The starting design is a 70-residue minibinder that lays its first strand alongside a strand of its target, a bacterial transcriptional regulator of the AsnC family, and rests its first helix against the neighbouring surface.

Target sequence: MTNKIDSYDHVLLAAIQDDARLSQSELGERANLSTAAVNRRLKQLAKDGVIERYTANINPKSLGYGLTIVAEVKAESERADLLDEMREGFRACRQIQQCYYVTGDCDFVLIFLVQDMDQYVELTRRLFHGNNNVKAFKTLVVMDRVKAGMHVPVDKSGERS

Starting binder sequence: GEKRLEYVTLEFLITTPEDVVDRAFLLLAEAVRLAKEGKQNIKKIEAVIAQIQEIARKNPTVKLDFKFSN

Co-folded model of the target and the binder:
Amino acid sequence: MTNKIDSYDHVLLAAIQDDARLSQSELGERANLSTAAVNRRLKQLAKDGVIERYTANINPKSLGYGLTIVAEVKAESERADLLDEMREGFRACRQIQQCYYVTGDCDFVLIFLVQDMDQYVELTRRLFHGNNNVKAFKTLVVMDRVKAGMHVPVDKSGERS
Amino acid sequence: GEKRLEYVTLEFLITTPEDVVDRAFLLLAEAVRLAKEGKQNIKKIEAVIAQIQEIARKNPTVKLDFKFSN
């Protein structure tokens, strides 16, 4: 049996997703809950896997990561072992910020965060040319990061927007 | 309005020779750099795109797609 996420939980999730450094007292003020109730609810949300982890968002430009690239990759074979090898390689690559196995004309969509095009080219040699299951890859250079993030929308009280 | 590079994409079959891939990516990087500098580079960008078009013409495993807009 999984507990339902109630309106108090929605307030807590919205608040911590925007700023995880908010104190339990501050969260209590926002949710109209005691500090003890906030603590219990946050522990339960984490135990249930609703909160997966706490992380910081880092500005890529501040660390010299000025180039975002979308790569669309077509595989030669749908053999499970070959696809698993591709997944493992993509998962291990630090410059791949996101990797999705998709429906459509390509098999994988990769979001690269790289310092420059030379870094991307080197990665394509290792990840694509150096892999026996890559058939083709398409490169789309991101001209503007209009919105990039993993924010989950949280609606108040389940009201229709 | 002023003309600008709206998008440019490259697709390679894996059988494309590495030197062809390297040359095409070098030119792509130059086109993007020029586009980010500003609209004063439009003639230079067109010249770089023309070089990539020639690579794609000579190498059927390379596909270039691009668009300029006002």
């Amino acid at each position: 049996m999984t507990n339902k996420i109630d309106s108090y939980d929605h307030v807590l999730l919205a608040a911590i997703q925007d700023d995880a450094r908010l104190s339990q007292s501050e969260l209590g003020e926002r949710a109209n809950l005691s500090t003890a109730a906030v603590n219990r609810r946050l522990k339960q949300l984490a135990k249930d896997g609703v909160i997966e982890r706490y992380t910081a968002n880092i500005n890529p430009k501040s660390l010299g990561y000025g180039l975002t690239i979308v790569a669309e990759v077509k595989a030669e074979s749908e053999r499970a072992d070959l696809l698993d090898e591709m997944r493992e390689g993509f998962r291990a690559c630090r410059q791949i910020q996101q990797c999705y196995y998709v429906t459509g004309d390509c098999d994988f969509v990769l979001i690269f965060l790289v310092q420059d095009m030379d870094q991307y080219v080197e990665l394509t040699r290792r990840l694509f040319h150096g892999n026996n299951n890559v058939k083709a890859f398409k490169t789309l250079v991101v001209m503007d990061r209009v919105k990039a993030g993993m924010h989950v929308p949280v609606d108040k009280s389940g009201e229709r927007s | 309005g002023e003309k600008r590079l709206e998008y440019v994409t490259l697709e390679f079959l894996i059988t494309t020779p590495e030197d062809v891939v390297d040359r095409a990516f070098l030119l792509l990087a130059e086109a993007v750099r020029l586009a980010k500098e500003g609209k004063q580079n439009i003639k230079k960008i067109e010249a770089v795109i023309a070089q990539i078009q020639e690579i794609a013409r000579k190498n059927p495993t390379v596909k270039l797609d691009f668009k300029f807009s006002n």

Backbone hydrogen bonds join binder L10, F12 and I14 to target T139, F137 and K135, respectively. Binder F25, L28, A29 and V32 cover a largely nonpolar patch, while binder E11 and D22 form salt bridges with target K74 and R125. All structures and outcomes here are computed predictions, not laboratory measurements. Each round edits the current lead, initially the starting design, and is judged against it.

Round 1 combines L10I, E18Q and F25Y. Binder L10 pairs with target T139, E18 grazes target H129, and F25 lies against target M117, Y120, V121, F137 and T139. This variant is predicted to lose affinity. I10 keeps the pairing, Q18 meets target R125, and Y25 adds a hydrogen bond to T139. Burying a hydroxyl may cost more than that bond returns, though no edit is isolated.

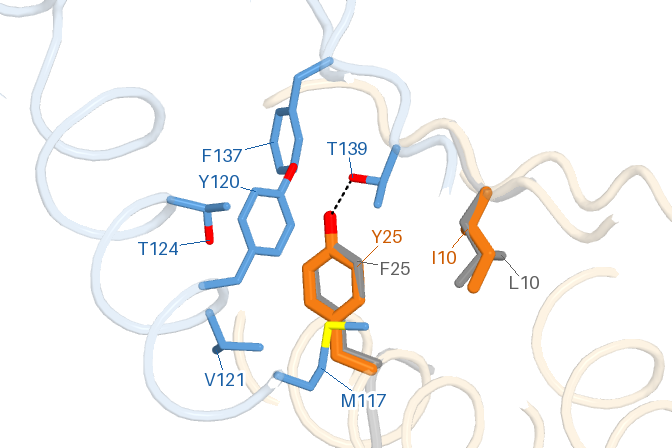
F25Y and L10I near target Y120, F137 and T139, with old side chains gray, new ones orange and target residues blue. In every panel, a dashed line is a polar contact in that particular model; a bond that most other predictions lack is treated as absent in the text.

Round 2 makes E11T, D22N and V32G, at the two salt-bridging residues and a valine touching target V141. The predicted binding outlook is strongly negative. T11 and N22 touch target K138 and V121, respectively, but neither forms a salt bridge, and G32 makes no lasting contact. Lost charge pairing and lost nonpolar packing probably both contribute.

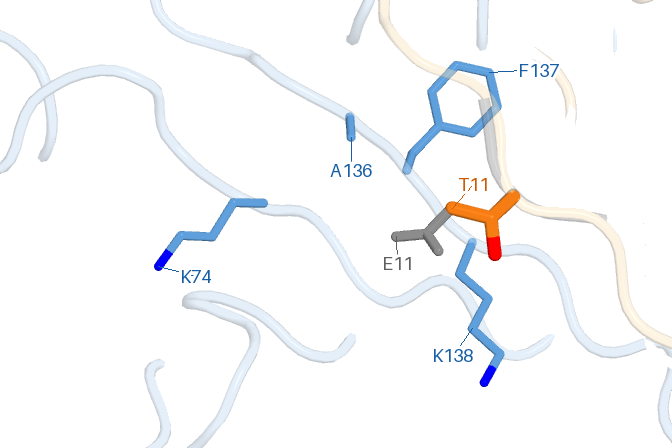
E11T beside target K74 and K138.

Round 3 introduces I14S, F25N and L28V. Binder I14, in a loop, nestles among target F128, H129, V134, K135 and F137, while F25 covers the nonpolar patch and L28 meets target M117 and V141. The binder is now expected to bind far less readily. It cannot be placed reliably on the target, plausibly because smaller or more polar side chains weaken two hydrophobic anchors at once.

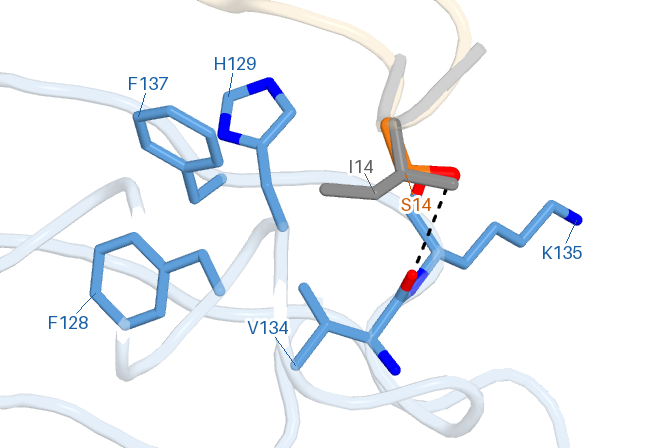
I14S among target F128, H129, V134 and F137.

Round 4 makes the single edit A29F, at a helix position touching only target M117. Following this edit, the modelled complex is more stable, and the variant becomes the current lead. F29 reaches target L67, I69, Y120 and V141 as well as M117, and binder L26 also settles against M117. The ring appears to cover hydrophobic surface that a methyl group cannot reach.

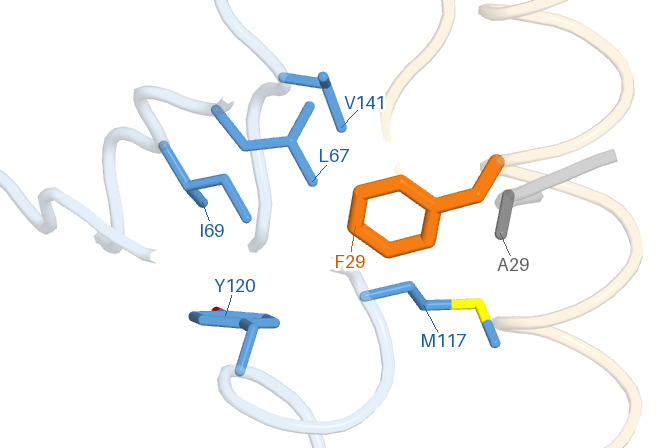
A29F with target L67, I69, M117, Y120 and V141.

Round 5 combines E11V, L13H and V21N. Binder E11 pairs with target K74, L13 brushes target K135 and A136, and V21 brushes target H129. The variant suffers a large loss of predicted affinity. V11 still touches target K138 but cannot form the salt bridge, while H13 and N21 stay peripheral. The missing charge is a likely cause, although asparagine may also unsettle the helix.

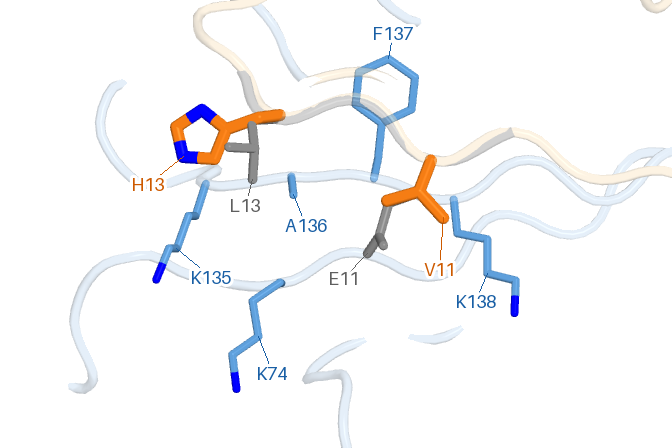
E11V and L13H near target K74, K135, A136 and K138.

Round 6 applies F29G to the ring lying against target L67, I69, M117, Y120 and V141. The computed outlook for binding is negative. G29 only skims M117, which loses its contact with binder L26 and meets binder F25 and L28 instead. These shifts apparently do not make up for the ring.

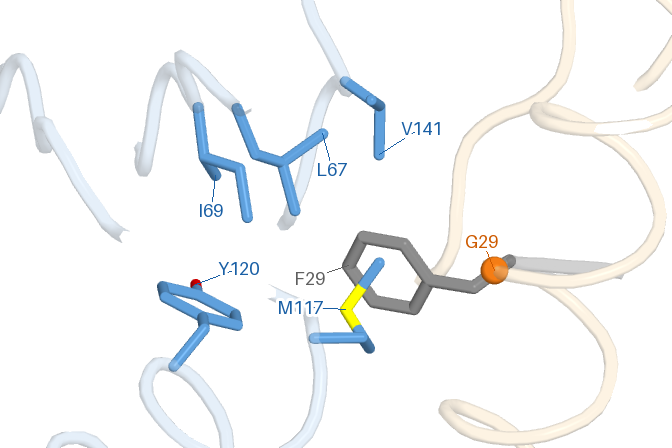
F29G with target L67, I69, M117, Y120 and V141.

Round 7 makes L10Y, at a strand residue whose backbone bonds to target T139. With this edit, the binder is predicted to engage the target much less readily. Y10 keeps the same bond, so the contacts do not explain the result. One possibility is that leucine suits the binder's own core and helps position the strand.

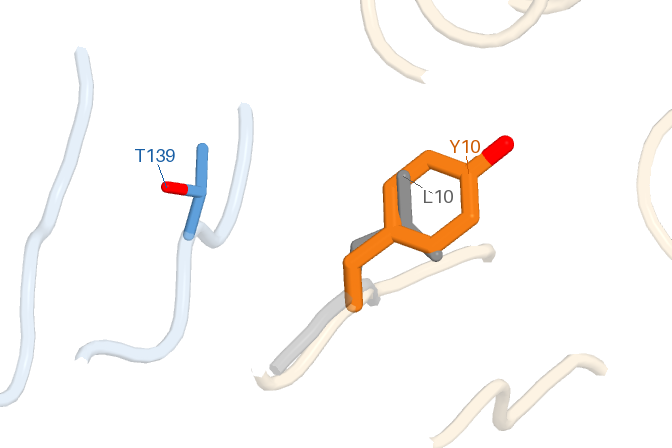
L10Y opposite target T139.

Round 8 brings together E18P, F25L and F29G in the helix. In the current lead, E18 grazes target R125, F25 contacts target Y120, V121, F137 and T139, and F29 extends to target L67 and I69. Following these edits, the complex is predicted to be more stable, and all three pass into the current lead.

P18 rests on target H129, L25 retains Y120, V121 and T139, and G29 scarcely reaches target M117. Binder V21, D22 and L26 gain contacts with target H129, V121 and D118, respectively. Smaller side chains may let the helix sit differently, and proline may steady its beginning. Since F29G alone is unfavourable, the gain seems to depend on one or both of its companions.

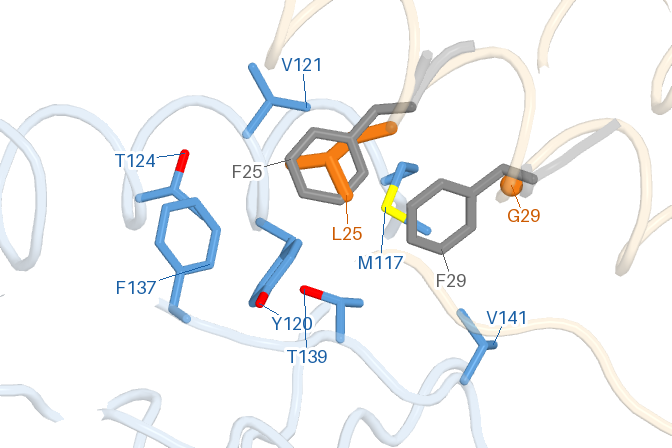
F25L and F29G facing target M117, Y120, V121 and T139.

Round 9 combines L10T, V32I and K36W. Binder L10 pairs with target T139, V32 touches target V141 and M143, and K36 lies on M143 while hydrogen bonding to the backbone of target V142. The variant loses modelled affinity. T10 and I32 preserve their contacts, whereas W36 meets target L67 and bonds to the M143 backbone. Either that exchange or the loss of leucine from the strand could be responsible.

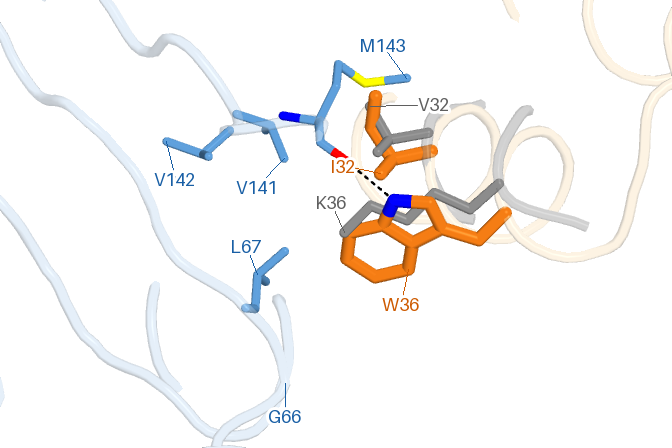
K36W and V32I near target L67, V141, V142 and M143.

Round 10 introduces L10E, F12G and L25R. Binder L10 and F12 pair with the target strand, the F12 ring leans on target F137, and L25 covers target Y120, V121 and T139. The predicted prospects for binding are much poorer. No dependable binding arrangement emerges. Glycine probably loosens the strand, and charges are likely to be costly where leucines were packed.

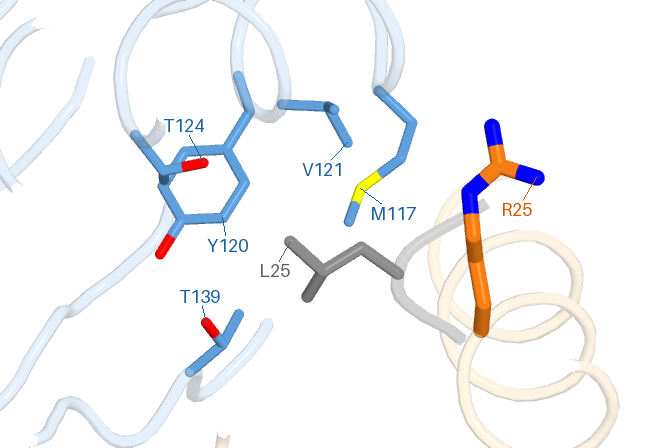
L25R facing target Y120, V121 and T139.

Round 11 makes R23I, at a helix position with no persistent target contact. The binder is expected to bind about as before, and the edit is not kept. I23 also stays clear of the target, which presumably explains the tolerance.

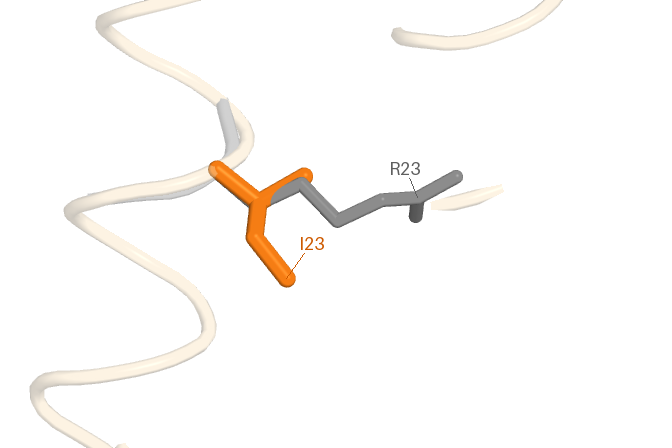
R23I, with no target residue near enough to be drawn.

Round 12 combines E11V, P18N and L28H. Binder E11 bridges to target K74, P18 rests on target H129, and L28 touches target T139 and V141. After these edits, the computed complex is less stable. N18 adds a hydrogen bond to H129 and H28 keeps the leucine's partners, but V11 gives up the salt bridge. That loss again looks important, though it is not isolated.

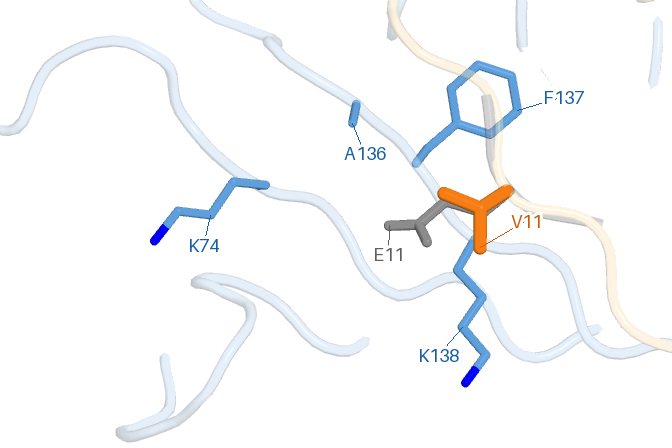
E11V beside target K74 and K138.

Round 13 makes T9N, where the binder strand touches target K138 and L140. The T9N variant roughly keeps its predicted affinity, leaving the current lead unchanged. N9 touches the same residues, suggesting that either small polar side chain serves.

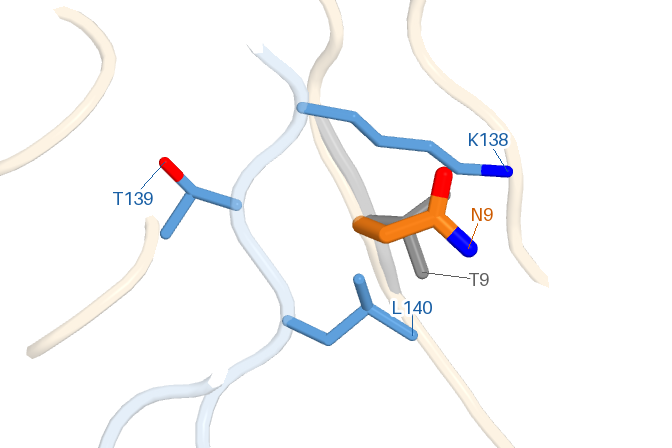
T9N beside target K138 and L140.

Round 14 introduces L13E, L26R and L28Q. Binder L13 skims target K135 and A136, L26 contacts target M117, D118 and V121, and L28 contacts target T139 and V141. The predicted binding outlook is neutral, and the current lead stands. E13 remains marginal, R26 forms a salt bridge with D118 but leaves M117, and Q28 bonds to the T139 backbone, while binder T9 loses target K138. New polar interactions may roughly offset lost packing.

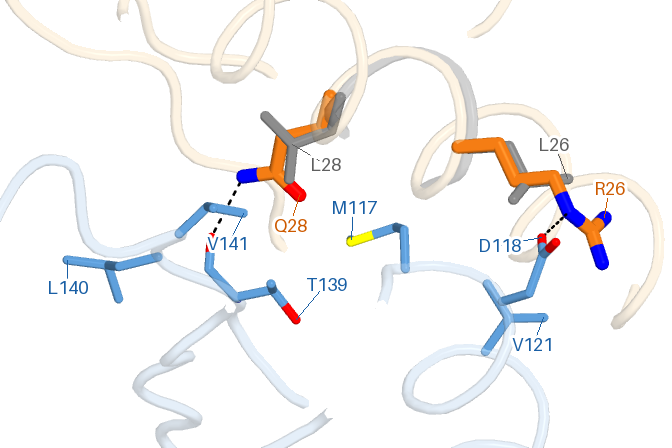
L26R and L28Q near target D118, V121, T139 and V141.

Round 15 takes L13E alone, at the fringe of target K135 and A136. So edited, the binder is modelled to bind much as before, and the edit is not carried forward. E13 makes the same glancing contacts, apparently gaining little from the nearby lysine.

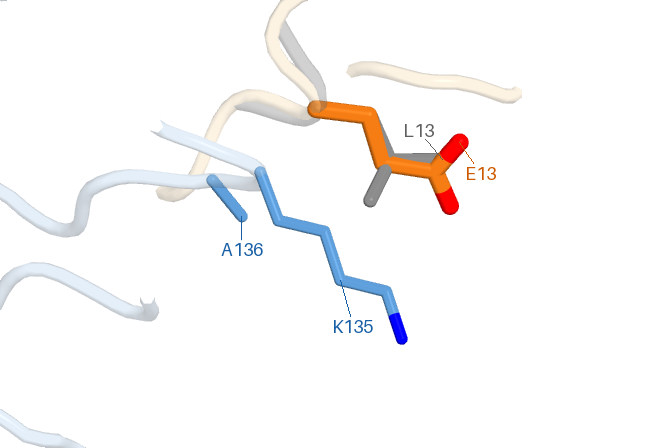
L13E beside target K135 and A136.

Round 16 makes D22F, at an aspartate that touches target V121 and pairs with target R125. Following D22F, the predicted complex is less stable. F22 keeps V121 but loses the salt bridge, and binder L26 loses target D118 and V121, although binder L25 gains target M117. The ring probably shifts the helix as well as removing a useful charge.

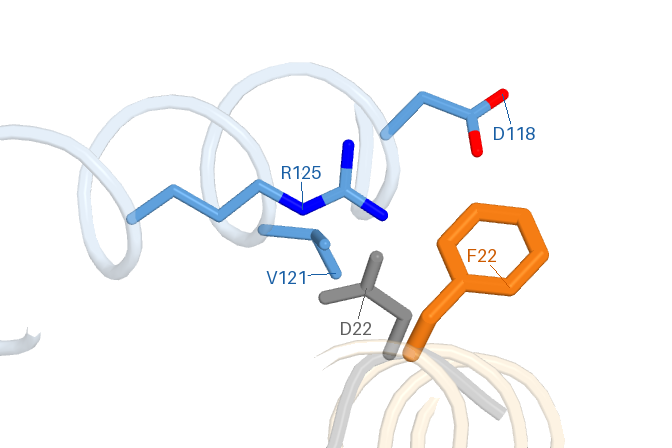
D22F with target D118, V121 and R125.

Round 17 applies I14Y to the loop residue lodged among target F128, H129, V134, K135 and F137. The I14Y variant loses predicted affinity. Y14 retains only its backbone bond and packing with K135, suggesting that tyrosine is too large or the wrong shape for this recess.

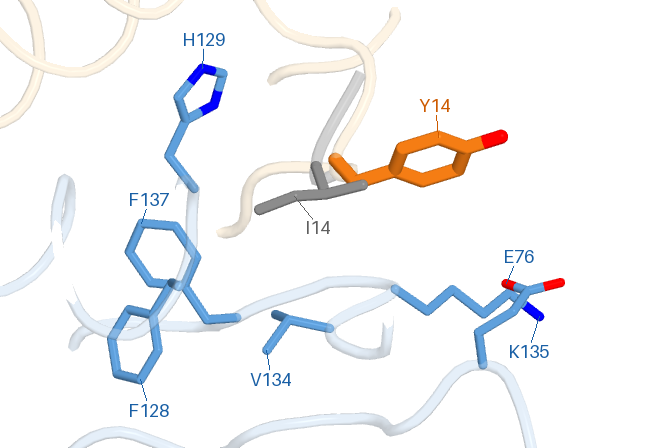
I14Y with target F128, H129, V134, K135 and F137.

The best design overall is the lead from round 8. It differs from the start by E18P, F25L and A29G, and is predicted to bind far better, with a confidently modelled interface.

Final binder sequence: GEKRLEYVTLEFLITTPPDVVDRALLLLGEAVRLAKEGKQNIKKIEAVIAQIQEIARKNPTVKLDFKFSN

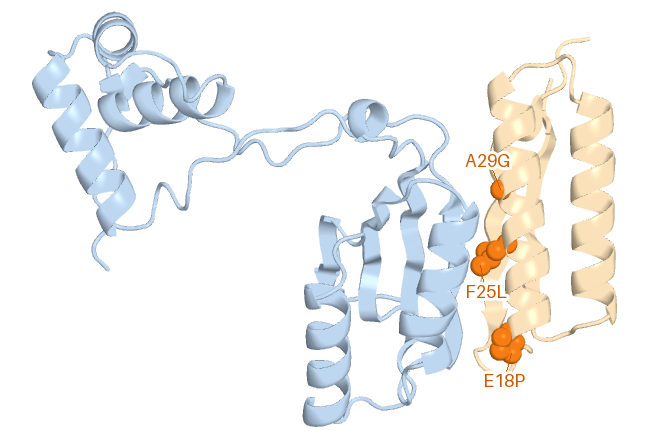
The final complex, with the target pale blue, the binder pale orange and the side chains that differ from the start as orange spheres.

The predictions favor a binder whose strand and adjoining loop pair with target K135, F137 and T139, with phenylalanine at binder position 12 and isoleucine at 14 supplying hydrophobic packing. Leucine is preferred at 10, where every replacement accompanies a decline, although only tyrosine is tested alone. Acidic residues at binder positions 11 and 22 complement target K74 and R125, with the more direct evidence at 22.

Along the binder helix, the favored combination is P18, L25 and G29, supported by L26, L28, V32 and K36 across target M117, V121, V141 and M143. When E18 and F25 are present instead, position 29 does better with phenylalanine, so these sites are best chosen together. Binder positions 9, 13 and 23 tolerate some change, and 26 and 28 can accept polar side chains that find partners. The predictions argue against removing the salt bridges, putting tyrosine at 10 or 14, or replacing several hydrophobic anchors with small, polar or charged residues.